# Mutating a minibinder against a Thermoflexus protein

The target is a putative quinol monooxygenase from Thermoflexus, possibly a single domain: MIGSKSKNVARSEKFPPWRLMMWQTTMYGTIARFRLKPGMENALMEQLRAFEGLKVPGFIMTYLYRMDSDPQEYYMVVLFQDRATYISNAESPGQDAYYRKMRALMESDPEWHDGEVVIRIASTSGLRH

The starting design is a helical binder of 92 residues: SKEEVKEVLKGLKSWYEDVKKALKIGEPLDPDFLEFIYFSRNQVRLIQDLTDEERQKLYDLLDIAEELVKSKSQKYLDAFEKTYKKVYSDLV

The site includes a helical stretch of the target around Trp18 to Trp23, strand residues Ile60, Met61 and Tyr63, and nearby loops. All structures and binding effects here come from computation, not experiment.

Each mutant is made from the incumbent, the best design so far, and compared with it. The first incumbent is the starting design, which cannot be placed confidently on the target.

## F33M

The binder's Phe33, in helix 2, has no established contacts. How would a flexible methionine change the interaction? It likely wouldn't, by prediction. The pose remains uncertain, and Phe33 stays.

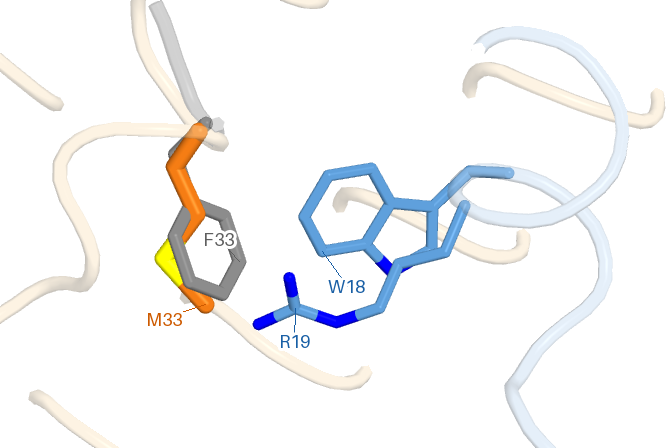
F33M near the target's Trp18 and Arg19, with the old side chain gray, the new one orange and target residues blue. Only one of the repeated predictions is pictured each time, with dashes for its possible hydrogen bonds; the text counts only contacts that most of the models share.

## W15Y

The binder's Trp15, in helix 1, also lacks known partners. With tyrosine there, does predicted binding drop? Yes, it drops, so Trp15 stays. The larger ring may matter, but neither design has a reliable pose to show why.

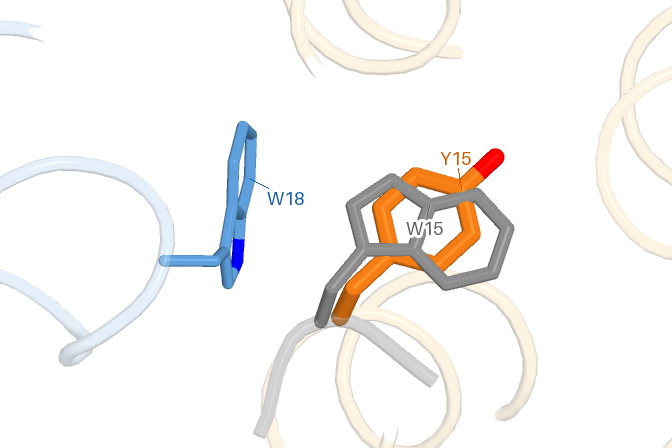
W15Y near the target's Trp18.

## F36H

The binder's Phe36, in helix 2, has no assignable contacts. Does a more polar histidine weaken or strengthen the association? In the model it does neither. Placement is still unresolved, and the mutation is dropped.

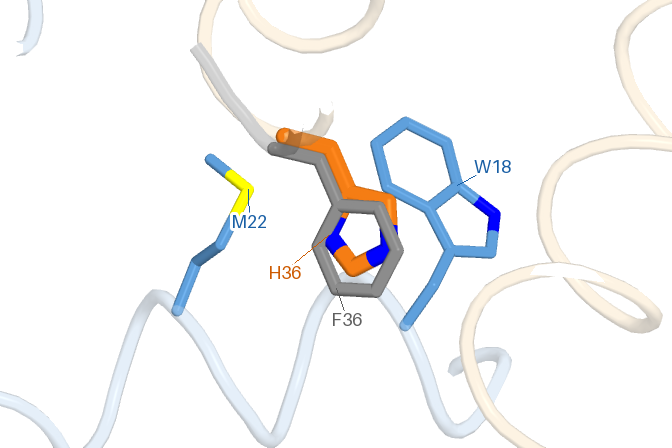
F36H near the target's Trp18 and Met22.

## K21V

What the binder's Lys21 touches from helix 1 is unclear. If only improvements are worth keeping, does a short, nonpolar valine qualify? It doesn't; predicted binding is flat, and no dependable pose emerges.

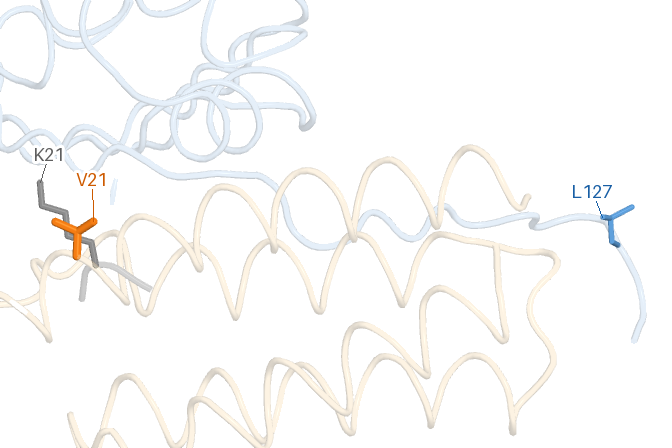
K21V near the target's Leu127.

## E27D

The binder's Glu27 lies in a loop, its partners unknown. Should the shorter aspartate bind worse? No, it is predicted to bind about the same. Asp27 only grazes the target's Ser125 and Arg128, probably too lightly to matter. Glu27 stays.

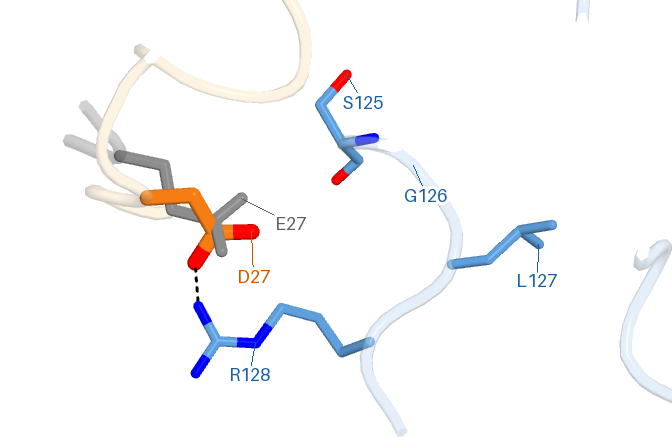
E27D beside the target's Ser125 to Arg128.

## R41Q

The binder's Arg41, in helix 2, has no defined contacts yet. Is an uncharged glutamine enhancing, neutral or detrimental? Its computed effect is neutral. Gln41 makes no lasting contact with the target and is not kept.

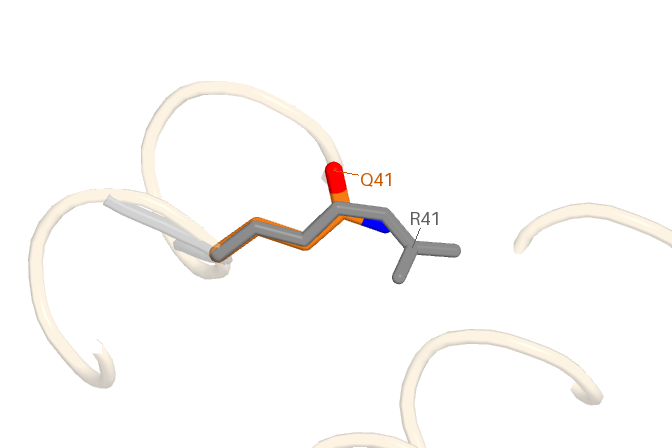
R41Q, with the old binder laid onto the new pose and no target residue close enough to draw.

## G11Q

The binder's Gly11, in helix 1, has no side chain or known contacts. How would glutamine change the interaction? The prediction is essentially unchanged. Glutamine generally suits helices better, but the pose stays uncertain and Gly11 remains.

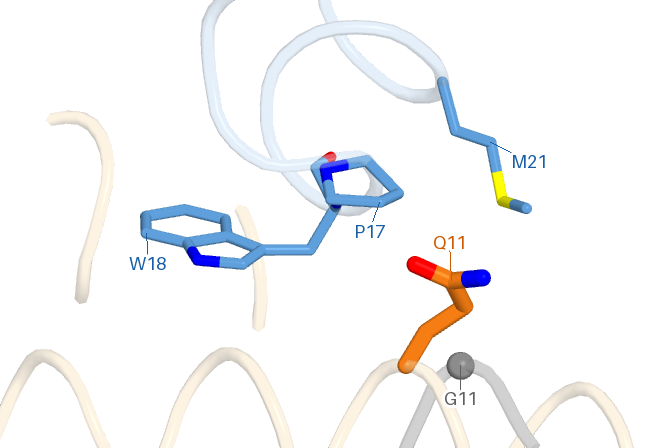
G11Q near the target's Pro17, Trp18 and Met21.

## E66Q

The binder's Glu66, in helix 3, cannot yet be assigned a partner. Does binding drop when glutamine removes its charge? No, predicted binding holds steady, again without a trustworthy pose. The starting design remains the incumbent.

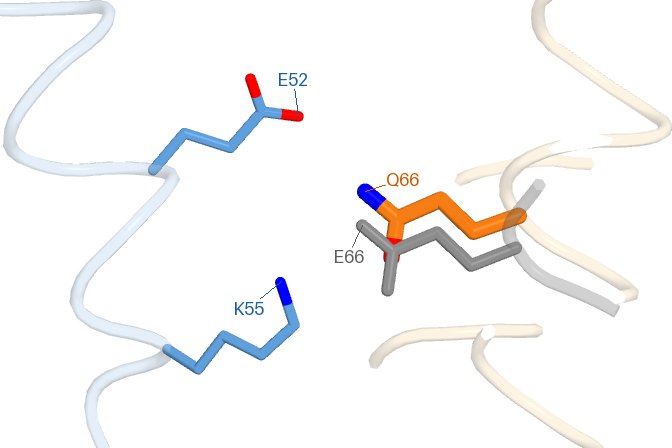
E66Q near the target's Glu52 and Lys55.

## F39W

The binder's Phe39, in helix 2, has no reliable contacts. Does tryptophan weaken or strengthen the association? It is predicted to strengthen it, and this mutant becomes the incumbent.

Trp39 rests against the target's Met21, Met22, Thr25 and Ile60 and hydrogen-bonds to Thr25. Its broader ring probably covers this largely nonpolar patch better, while its NH offers a hydrogen bond that phenylalanine cannot make.

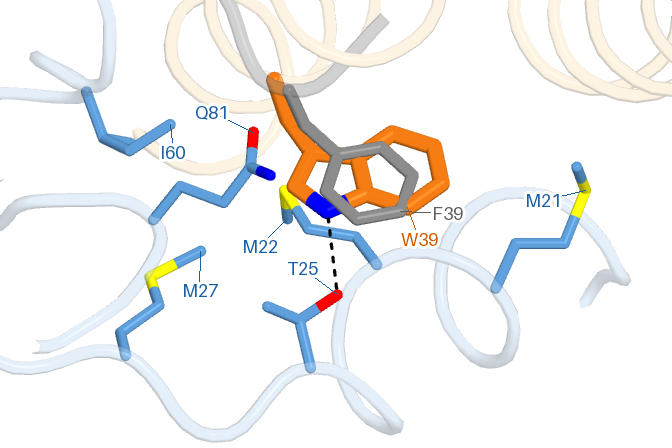
F39W among the target's Met21, Met22, Thr25, Met27, Ile60 and Gln81.

## N42Q

The binder's Asn42, in helix 2, hydrogen-bonds to the backbone of the target's Gly58 and Phe59 and lies against Gly58 and Gln81. Does glutamine earn a place by improving binding? It doesn't; predicted binding goes down.

The mutant can no longer be placed confidently. An extra methylene plausibly pushes the amide out of register with the target's backbone. Asn42 stays.

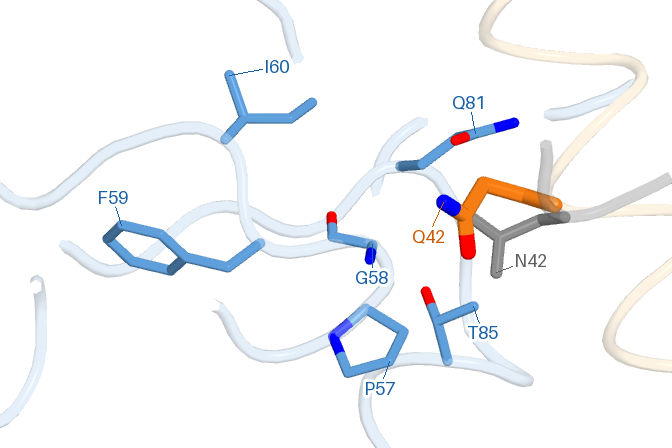
N42Q beside the target's Pro57 to Ile60, Gln81 and Thr85.

## A22R

The binder's Ala22, in helix 1, makes no consistent target contact. Should arginine here bind worse? No, it is predicted to bind far better, and A22R joins F39W in the incumbent.

Arg22 sits near the target's Arg19, a like-charge pairing that does not explain the gain. The binder's Ser14 also acquires a hydrogen bond to the backbone of the target's Trp18, so the benefit may come indirectly from how helix 1 settles.

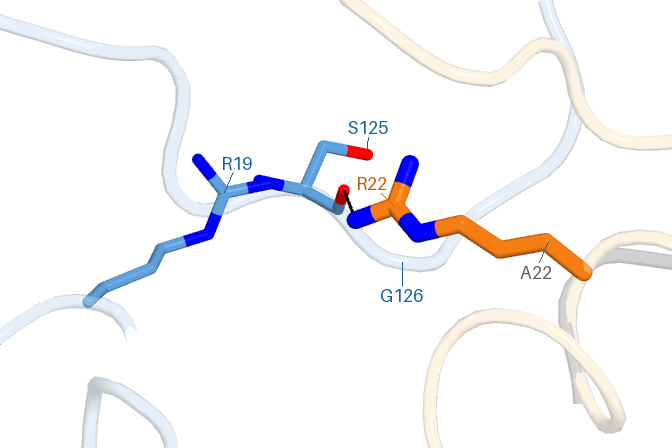
A22R near the target's Arg19, Ser125 and Gly126.

## D32E

The binder's Asp32, in helix 2, touches the target's Trp18 and Met22 and forms salt bridges with Arg19 and Arg120. Is glutamate enhancing, neutral or detrimental? Strongly enhancing, in the prediction, so D32E enters the incumbent.

Glu32 keeps all those contacts and adds packing and a hydrogen bond with the target's Trp23. The longer side chain apparently reaches a new partner while still satisfying both arginines.

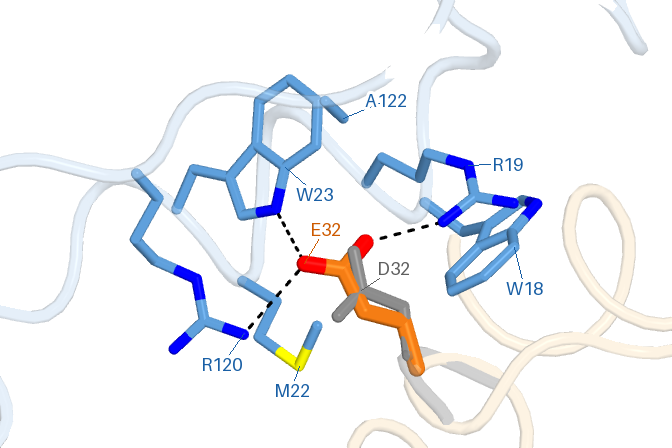
D32E among the target's Trp18, Arg19, Met22, Trp23, Arg120 and Ala122.

## K21R

The binder's Lys21 now just brushes the target's His129. How would arginine change the interaction? It is expected to make little difference, and Lys21 stays.

Arg21 hydrogen-bonds to the backbone of the target's Gly126 but approaches the positive Arg128. Since valine was also neutral earlier, this position probably contributes little.

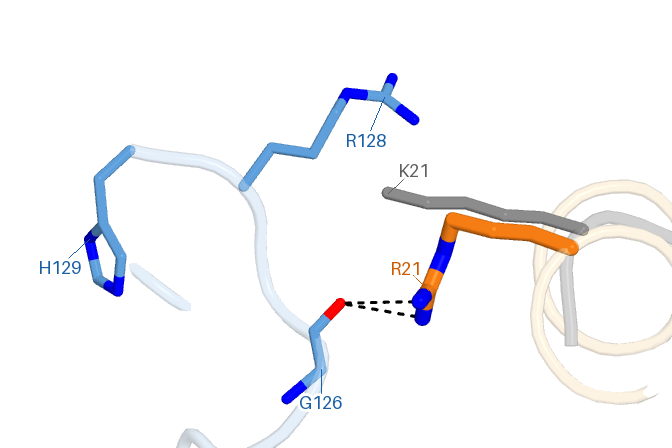
K21R near the target's Gly126, Arg128 and His129.

## E35Q

The binder's Glu35, in helix 2, nestles against the target's Met22, Ile60, Met61 and Tyr63, with a hydrogen bond to Tyr63 and a salt bridge to Arg120. With glutamine, does predicted binding drop? Yes, steeply, so Glu35 stays.

Gln35 still touches Ile60 and Met61, but loses Met22 and Tyr63 and holds Arg120 only by a hydrogen bond. Its neighbors shift too. The binder's Leu34 leaves the target's Met61, and Asn42 loses both backbone bonds, a change that new contacts with Phe59 and Gln81 do not appear to offset. As the two side chains are similar in size, the carboxylate likely anchors this helix.

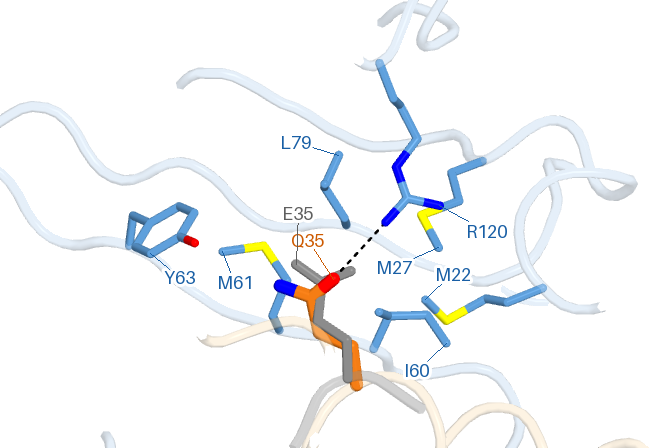
E35Q among the target's Met22, Met27, Ile60, Met61, Tyr63, Leu79 and Arg120.

## D18L

The binder's Asp18, in helix 1, hydrogen-bonds to the target's Trp18. Does leucine weaken or strengthen the association? It weakens it greatly in the model, and Asp18 stays.

Leucine cannot accept that bond and hardly meets the tryptophan. The binder's Ser14 also loses its hold on Trp18, and Arg22 moves away from the target's Arg19, suggesting that the aspartate helps position helix 1.

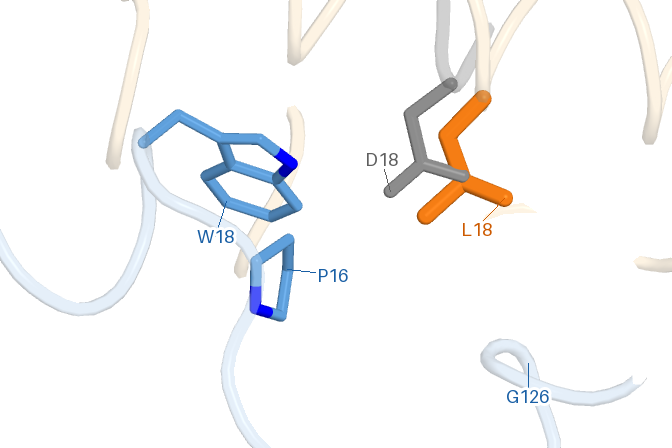
D18L near the target's Pro16, Trp18 and Gly126.

## R41D

The binder's Arg41 now leans on the target's Lys55. Does the oppositely charged aspartate qualify as an improvement? It doesn't; predicted binding falls, and Arg41 stays.

Asp41 finds no stable partner. The binder's Tyr38 loses the target's Glu52 and Lys55 and instead touches Met61, while Glu27 gains contact with the target's Ser125. Glutamine also made no contact yet was neutral in the starting design, so the cost may lie in the negative charge or in disturbing Tyr38 within this more settled interface.

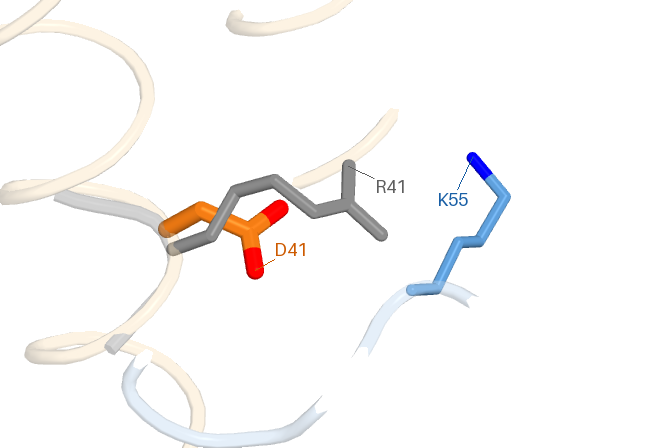
R41D near the target's Lys55.

## What this target wants

The best design carries A22R, D32E and F39W: SKEEVKEVLKGLKSWYEDVKKRLKIGEPLDPEFLEFIYWSRNQVRLIQDLTDEERQKLYDLLDIAEELVKSKSQKYLDAFEKTYKKVYSDLV

Its modelled interface is confident, and it is predicted to bind far better than the starting design.

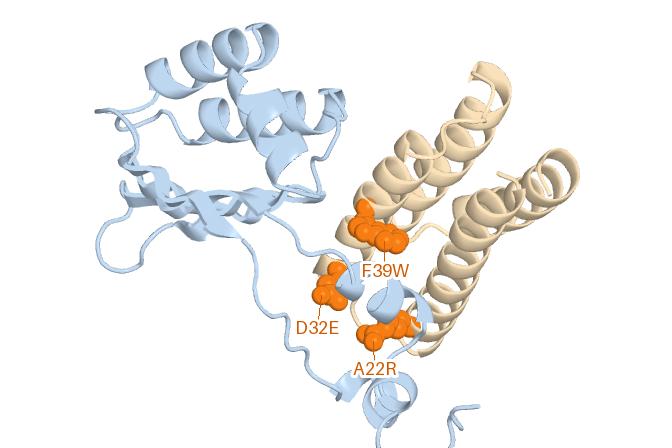
The final complex, with the target pale blue, the binder pale orange and the changed side chains as orange spheres.

The predictions favor an interface carried by the binder's helix 2. Position 32 does best with a long acidic side chain that reaches the target's Arg19, Arg120 and Trp23, and position 35 with a carboxylate for Arg120 and Tyr63. Position 39 suits tryptophan, which covers the methionine-rich patch and bonds to Thr25. Position 42 suits a short amide facing the backbone of Gly58 and Phe59.

In the binder's helix 1, the predictions favor keeping Trp15 and the hydrogen-bonding Asp18, both against the target's Trp18. They also favor arginine at 22, though its role is unclear.

They argue against neutralizing Glu35, lengthening Asn42, swapping Asp18 for leucine or Trp15 for tyrosine, and placing aspartate at 41. The neutral results at 33, 36 and 66 came before the binder had a reliable pose, so they do not show that those interface residues are dispensable.